A phenylalanine on a strand of the target, a DUF4440 domain-containing protein from an Acidobacteriota bacterium, presents its aromatic ring to a 67-residue minibinder. All structures and outcomes here are model predictions, and none has been tested in the laboratory.

Target: MTLMDDLDSVIAEMYDQVCFEKGQRPDWKRQAEIFAPDARMVRINDSGVFEFDQESYRVNFEAMIDSGEMPSFWEGELWRETRQFGDMAHVLSAYETRRSRGGEVMNRGVNSIQLFRRDGRWWISAMIWRREGKAVLIGDAPIGNKTV

Starting binder: MSERDRRKLKILIKLAAANPGNPEAAYNLQRFIQMLLAESGDDEDRAEIFALASALSSDDDDDDDAK

Structure prediction before any mutation:
Amino acid sequence: MTLMDDLDSVIAEMYDQVCFEKGQRPDWKRQAEIFAPDARMVRINDSGVFEFDQESYRVNFEAMIDSGEMPSFWEGELWRETRQFGDMAHVLSAYETRRSRGGEVMNRGVNSIQLFRRDGRWWISAMIWRREGKAVLIGDAPIGNKTV
Amino acid sequence: MSERDRRKLKILIKLAAANPGNPEAAYNLQRFIQMLLAESGDDEDRAEIFALASALSSDDDDDDDAK
């Protein structure tokens, strides 16, 4: 059984892939193994909408490393809600970020992740995430059908 | 300027153009330009950096299909 034939494992890999210790960088080959080649990536915060593809996401991420703004990074999941219909899935996954695994929480947000299964494995086809903001807070409860 | 840096500059320019008004995109581009200019050893590199950065600004002003 490969890591990518399990939906929960793909989500865990997505989070782990961007984590790095001081003096290191994310291994972007791991991103290419979980995101479809033309996957949409969109970040939303109080300042607006920021659209990426995989290449521009990597270059922007590494600009933060190269500037010294991000000497290390950890991101972890708080909760998730999954809806699956055969080879199609949507995952709503709340996260927190820290400078390092044992550090203080820097920010929190929610990932909205669309996936499909092809040739025995799952692929992320789109990811939109919204960072918490002044009037947009994730609270303690999952965000899902019950609350929207 | 190295080929790697030229490619990175072009990607950051494209990202800023795809996200007009996004302050992070603009900030990261401007900071990278500043780093390149600070490390530049000659006028040819500075002229190339400026030309690439000016092309992004001109695209917004010169596009007849713009809003």
């Amino acid at each position: 059984m490969t890591l990518m034939d399990d939906l929960d494992s793909v989500i865990a890999e997505m989070y782990d892939q961007v984590c790095f210790e001081k003096g290191q960088r994310p291994d972007w080959k791991r991103q290419a193994e979980i995101f479809a080649p033309d996957a949409r990536m969109v970040r939303i915060n109080d300042s607006g909408v920021f659209e990426f593809d995989q290449e521009s996401y990597r270059v922007n991420f590494e600009a933060m490393i190269d500037s010294g703004e991000m000497p290390s990074f950890w991101e972890g999941e708080l909760w998730r809600e999954t809806r699956q219909f055969g080879d199609m899935a949507h995952v709503l996954s709340a996260y927190e970020t820290r400078r390092s695994r044992g550090g203080e929480v820097m920010n929190r947000g929610v990932n909205s992740i669309q996936l499909f299964r092809r040739d025995g494995r799952w692929w992320i086809s789109a990811m939109i995430w919204r960072r918490e903001g002044k009037a947009v807070l994730i609270g303690d409860a999952p965000i899902g059908n019950k609350t929207v | 300027m190295s080929e790697r840096d030229r490619r990175k500059l072009k990607i950051l320019i494209k990202l800023a153009a795809a996200n007009p008004g996004n302050p992070e995109a603009a900030y990261n581009l401007q900071r990278f330009i500043q780093m390149l200019l600070a490390e530049s050893g000659d006028d040819e590199d500075r002229a190339e950096i400026f030309a690439l950065a000016s092309a992004l600004s001109s695209d917004d002003d010169d596009d007849d299909d713009a809003k």

That ring is Phe50, and the binder's first two helices and their connecting loop gather around it. Below, residues numbered 43 or higher are the target's, and lower numbers are the binder's unless stated. Each step starts from the best design so far and is compared with it.

## Step 1: position 25

Problem: What does A25Y do in the second helix?

Solution: It is predicted to be deleterious and is dropped. Ala25 rests against the target's Phe50, whereas the tyrosine variant has no reliable placement. A second ring probably cannot fit where a methyl group sits.

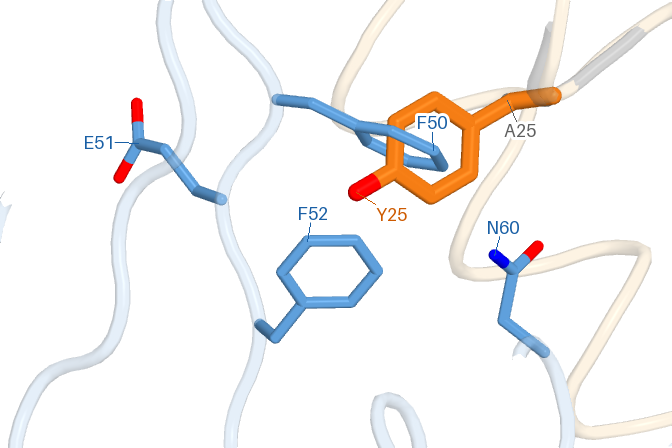
A25Y laid onto the earlier pose near Phe50 and Phe52, with the old side chain gray, the new orange and target residues blue. The close-ups each come from a single predicted structure, whose polar contacts are dashed; some don't hold up in repeat predictions, and the text doesn't count them.

## Step 2: position 24

Problem: How does the neighboring charge reversal, E24R, fare?

Solution: It is computed to be strongly unfavorable, so glutamate stays. Glu24 forms a salt bridge with the target's Arg43, hydrogen-bonds to Asn60 and touches Phe50. Arginine gives no dependable complex, plausibly because it faces another positive charge.

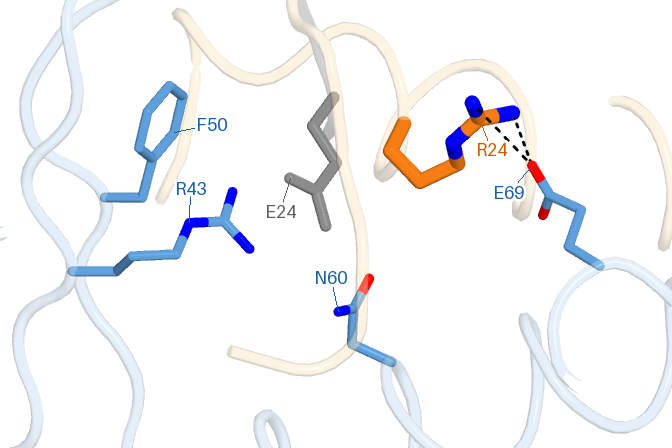
E24R near Arg43, Phe50 and Asn60.

## Step 3: positions 24 and 28

Problem: What follows from E24K with N28S, both in the second helix?

Solution: The variant is predicted to bind far worse and is discarded. Its placement is uncertain. Lysine cannot replace the salt bridge to Arg43, and serine may be too short for Asn28's hydrogen bond to Asn60.

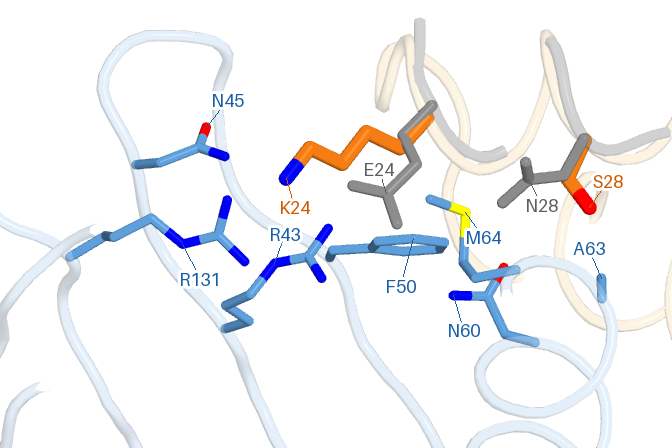
E24K and N28S on the earlier pose, near Arg43 and Asn60.

## Step 4: position 15

Problem: What is the effect of L15F in the first helix?

Solution: It is predicted to be highly deleterious, and leucine remains. Leu15 nestles among the target's Phe50, Phe52, Ser56 and Asn60. Phenylalanine is also hydrophobic but yields no convincing arrangement, suggesting that shape matters here.

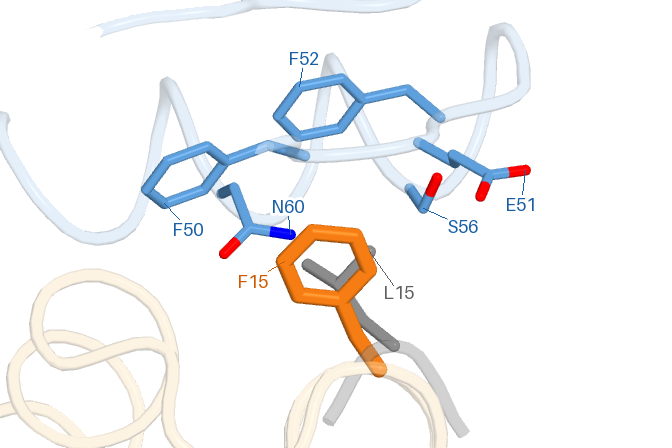
L15F among Phe50, Phe52, Ser56 and Asn60.

## Step 5: positions 11 and 22

Problem: How does I11V in the first helix combine with N22Q in the loop?

Solution: The pair is computed to be favorable, and both changes carry forward. Valine keeps isoleucine's contacts with Glu55, Ser56 and Val59. The longer Gln22 still touches Phe50, reaches Val49, and hydrogen-bonds to Arg43, Asn45 and the Gly48 backbone. Arg31 also gains a hydrogen bond to the Ser67 backbone. Neither change can be credited alone.

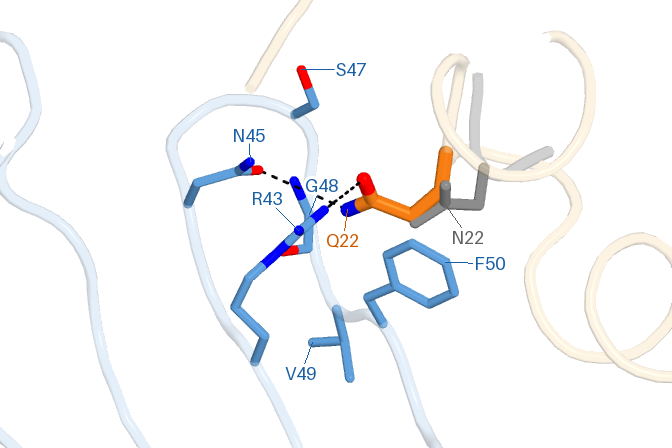
N22Q beside Arg43, Asn45, Gly48 and Phe50.

## Step 6: positions 12 and 27

Problem: What happens with L12I and Y27F, one in each helix?

Solution: Predicted binding is much worse, so neither is kept. Leu12 leans on Val59, while Tyr27 lies against Glu69 and hydrogen-bonds to it. The variant cannot be placed reliably; isoleucine's different branching or the missing tyrosine hydroxyl could be responsible.

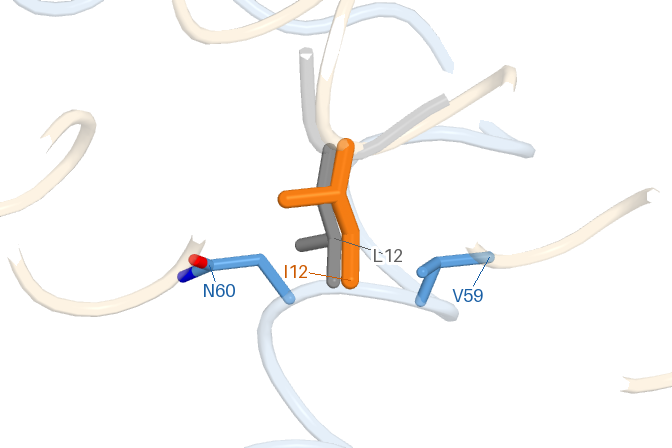
L12I near Val59 and Asn60.

## Step 7: position 34

Problem: Does Q34E, late in the second helix, matter?

Solution: It is predicted to be neutral and is not adopted. Neither side chain makes lasting contact with the target, so the added charge has no evident partner.

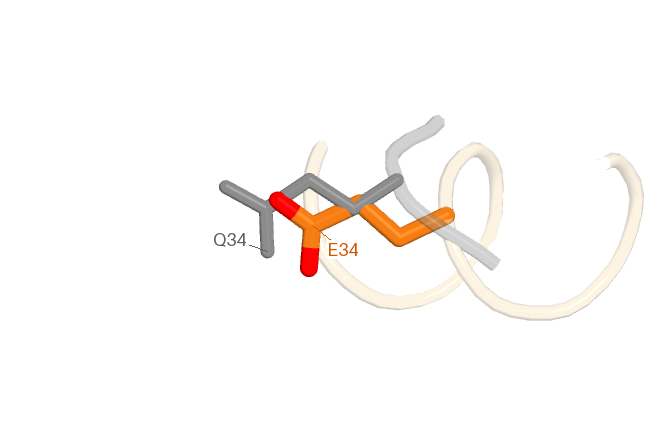
Q34E, with no target residue close enough to draw.

## Step 8: positions 22 and 28

Problem: What comes of the reversion Q22N together with N28T?

Solution: This design is predicted to bind better and becomes the best so far. Asn22 trades glutamine's hydrogen bonds for one to the Val49 backbone, still touching Phe50. Thr28 only grazes Asn60 and Ala63, losing asparagine's bond to Asn60.

The binder also shifts. Lys8 gains a salt bridge with Glu62, Leu12 reaches Asn60 and Pro23 meets Ser47, while Glu24 loses its bond to Asn60 and Tyr27 leaves Glu69. The benefit may come from this overall reseating.

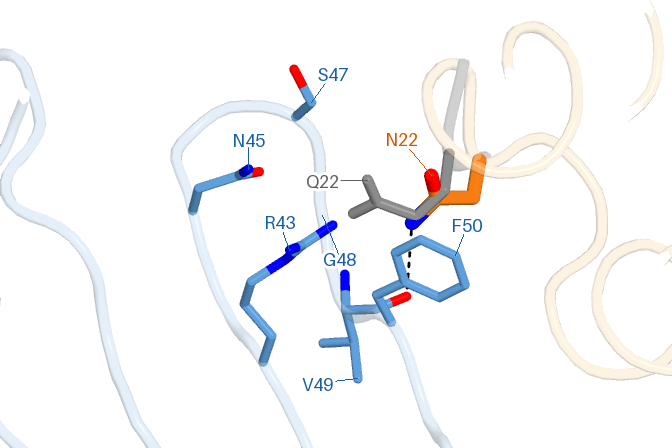
Q22N beside Gly48, Val49 and Phe50.

## Step 9: positions 12 and 24

Problem: How does L12A fare alongside E24R?

Solution: The combination is computed to be very unfavorable and is rejected. Glu24 now pairs with both Arg43 and Arg131 and hydrogen-bonds to Asn45, so arginine would presumably be repelled. Alanine also shortens the side chain covering Val59 and Asn60. No trustworthy complex emerges.

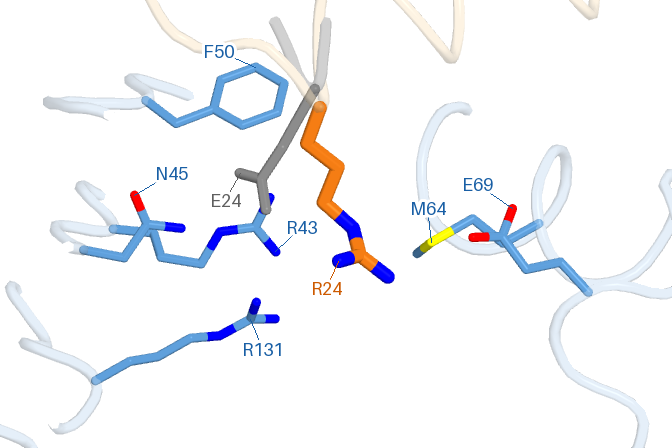
E24R on the earlier pose, near Arg43, Asn45 and Arg131.

## Step 10: positions 11 and 19

Problem: What do V11L and the loop change N19Q do?

Solution: They are predicted to be strongly deleterious, and both are dropped. Val11 fits against Glu55, Ser56 and Val59; Asn19 touches Phe50 and Glu51 and hydrogen-bonds to the latter's backbone. Either longer replacement might overshoot, but the uncertain placement cannot show which.

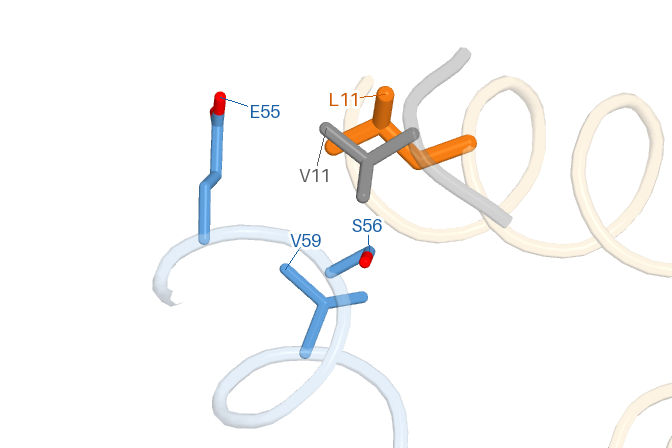
V11L near Glu55, Ser56 and Val59.

## Step 11: positions 12 and 15

Problem: How does the first helix respond to L12Y and L15W?

Solution: The design is predicted to bind far worse and is set aside. The leucines cover the target from Val59 and Asn60 across to Phe50 and Phe52. Bulky rings probably crowd this surface, and no reliable arrangement is found.

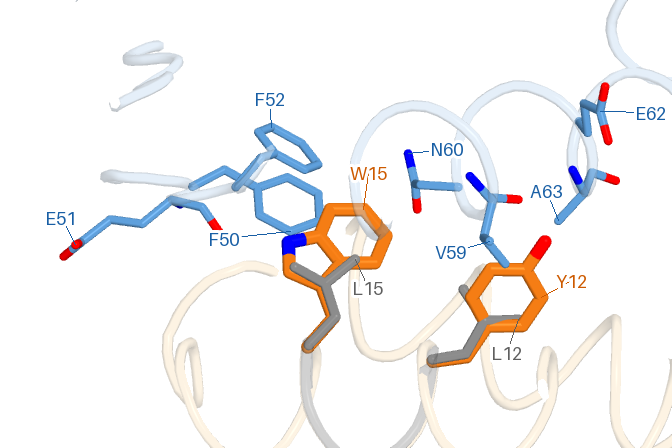
L12Y and L15W on the earlier pose, near Phe50, Phe52 and Val59.

## Step 12: positions 19 and 25

Problem: What results from N19D with A25F?

Solution: A strongly unfavorable effect is computed, so neither stays. Aspartate lacks the amide that can donate a hydrogen bond to the Glu51 backbone, and brings negative charge near that glutamate. Phenylalanine may crowd Phe50, as suspected for Tyr25. The binder's position becomes uncertain.

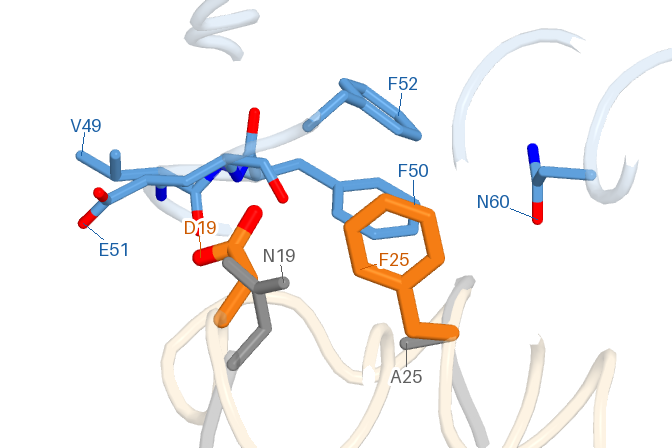
N19D and A25F on the earlier pose, near Phe50 and Glu51.

## Step 13: positions 12 and 15

Problem: What about L12V with L15K?

Solution: This pair is predicted to be highly deleterious and is discarded. No dependable complex forms in the model. Valine may fall short of Val59 and Asn60, while lysine would put a charge beside the rings of Phe50 and Phe52.

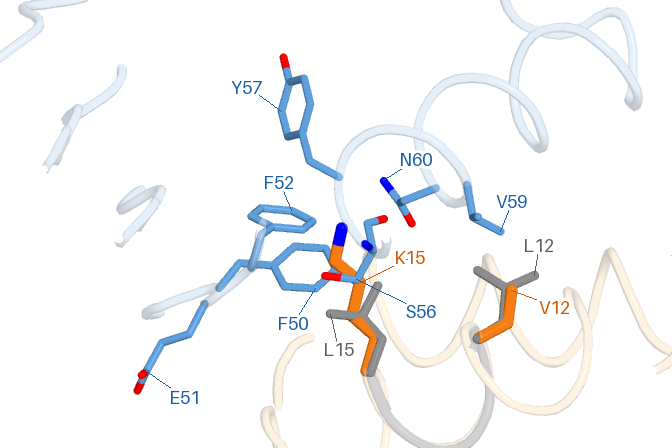
L12V and L15K on the earlier pose, near Phe50, Phe52 and Val59.

## Step 14: position 31

Problem: What does R31K do in the second helix?

Solution: It is predicted to be strongly beneficial and carries forward. Arg31 hydrogen-bonds to the Ser67 backbone; lysine instead lies against Glu69 and forms a salt bridge with it. Tyr27 regains its contact and hydrogen bond with Glu69, and Thr28 settles against Asn60. The slimmer side chain seems to let this helix sit more snugly.

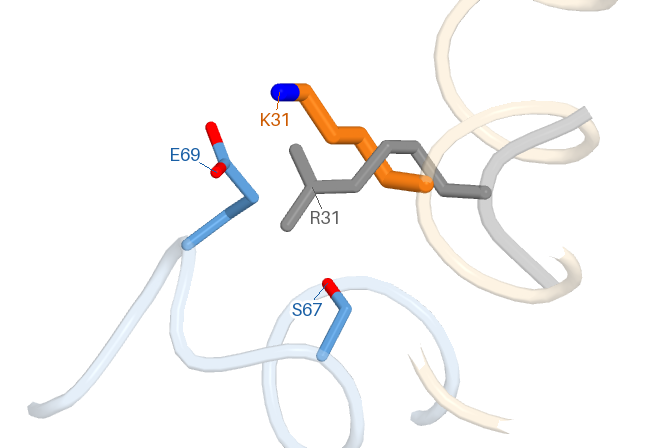
R31K near Ser67 and Glu69.

## Step 15: positions 15 and 25

Problem: How do L15A and A25K fare together?

Solution: They are computed to be very unfavorable, and neither is retained. Both original residues touch Phe50. Alanine likely leaves a gap where leucine sat, while lysine adds length and charge in a tight spot. The variant has no credible placement.

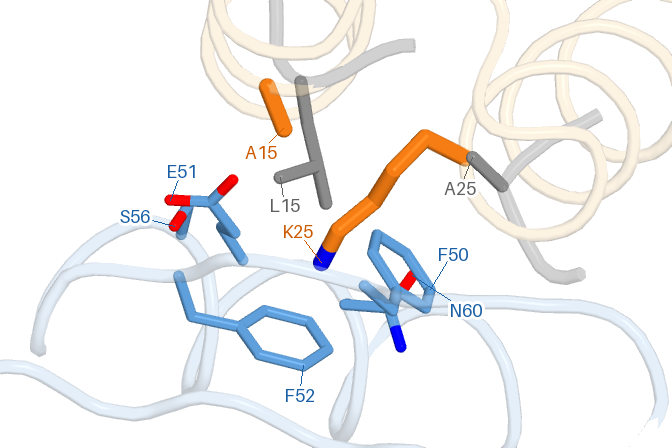
L15A and A25K on the earlier pose, near Phe50 and Phe52.

## Step 16: positions 27 and 31

Problem: What is the effect of Y27K with K31R?

Solution: The variant is predicted to bind worse and is dropped. Tyr27 touches Met64 and Glu69 and hydrogen-bonds to the latter, but Lys27 finds no stable partner. Thr28 loses Asn60 and Met64. Arg31 keeps the Glu69 salt bridge, so that pairing alone appears insufficient.

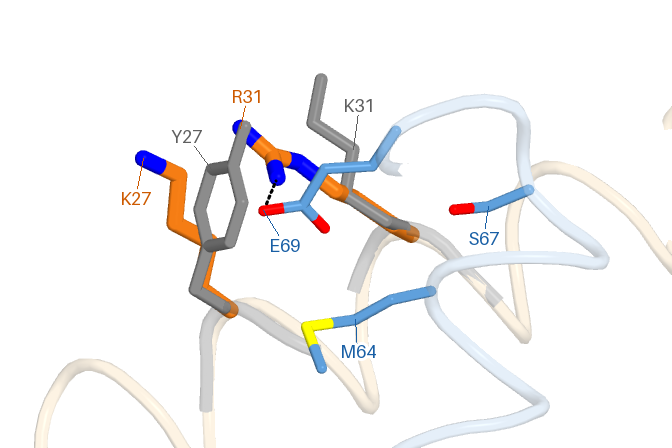
Y27K and K31R near Met64 and Glu69.

## Step 17: positions 4 and 27

Problem: What follows from R4N, early in the first helix, and Y27L?

Solution: The pair is predicted to be deleterious and is not kept. Asn4 removes a possible repulsion from the target's Arg25, but also the salt bridge with Glu62. Leu27 holds none of tyrosine's contacts. Leu12 leaves Ala63 and Thr28 leaves Asn60 and Met64, suggesting that both helices loosen.

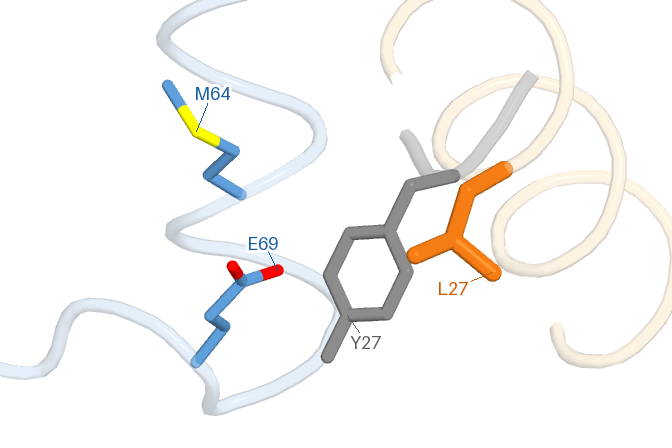
Y27L near Met64 and Glu69.

## Step 18: positions 31 and 34

Problem: How does K31R combine with Q34R?

Solution: Much worse binding is predicted, so both are rejected. Arg31 retains the salt bridge but no longer lies closely against Glu69, and Arg34, like glutamine, has no persistent target contact. Tyr27's packing with Glu69 goes, as do Leu12's with Ala63 and Pro23's with Ser47. Undoing step 14 plausibly accounts for much of this.

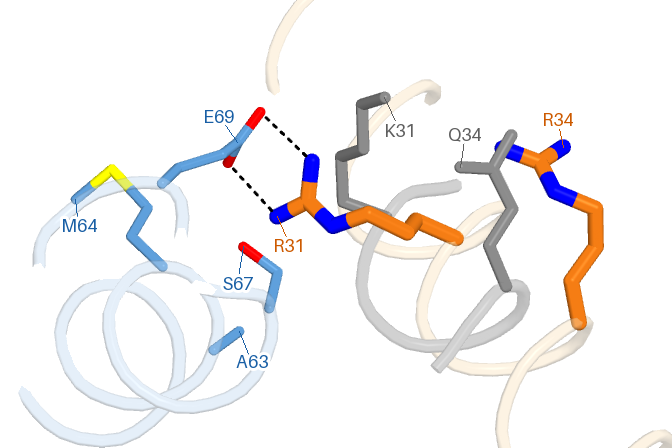
K31R and Q34R near Ser67 and Glu69.

## Step 19: positions 19 and 28

Problem: What do N19I and T28Y do?

Solution: They are computed to be strongly unfavorable and are discarded. Isoleucine's side chain cannot hydrogen-bond to the Glu51 backbone, and tyrosine may be too large for threonine's place against Asn60 and Met64. With no reliable placement, their contributions remain unresolved.

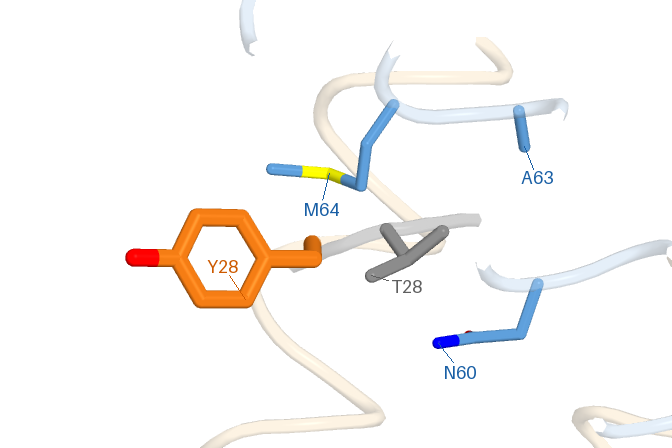
T28Y on the earlier pose, near Asn60, Ala63 and Met64.

## What the target asks of a binder

The best design overall comes from step 14 and carries I11V, N28T and R31K. It is predicted to bind far better than the start, with a confidently modelled interface.

Final binder: MSERDRRKLKVLIKLAAANPGNPEAAYTLQKFIQMLLAESGDDEDRAEIFALASALSSDDDDDDDAK

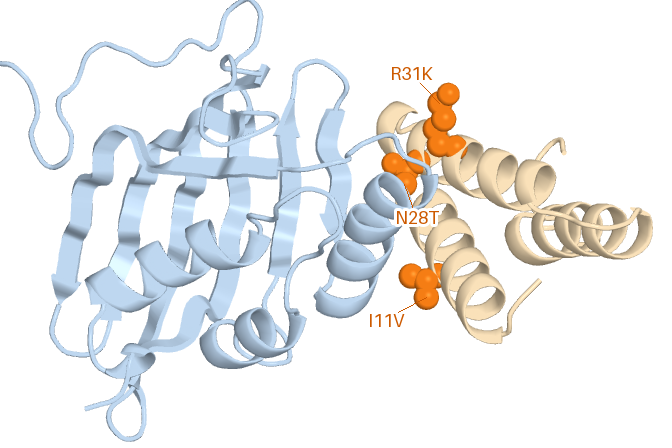
The final complex, with the target pale blue, the binder pale orange and side chains that differ from the start as orange spheres.

The predictions favor a close fit around the target's Phe50: leucine at binder position 15, a small alanine at 25, and asparagines at 19 and 22 bonding to the strand's backbone. Position 24 needs a negative charge facing Arg43 and Arg131.

Along the target's helix, the favored design uses the modest side chains of Val11, Leu12 and Thr28 to cover Ser56, Val59, Asn60 and Met64, while Arg4 and Lys8 meet its acidic residues. At Glu69, the predictions favor tyrosine at 27 and lysine over arginine at 31. Several of these preferences rest on paired changes and are therefore tentative.

The clearest things to avoid, judging by single changes, are positive charge at 24 and aromatic bulk at 15 or 25.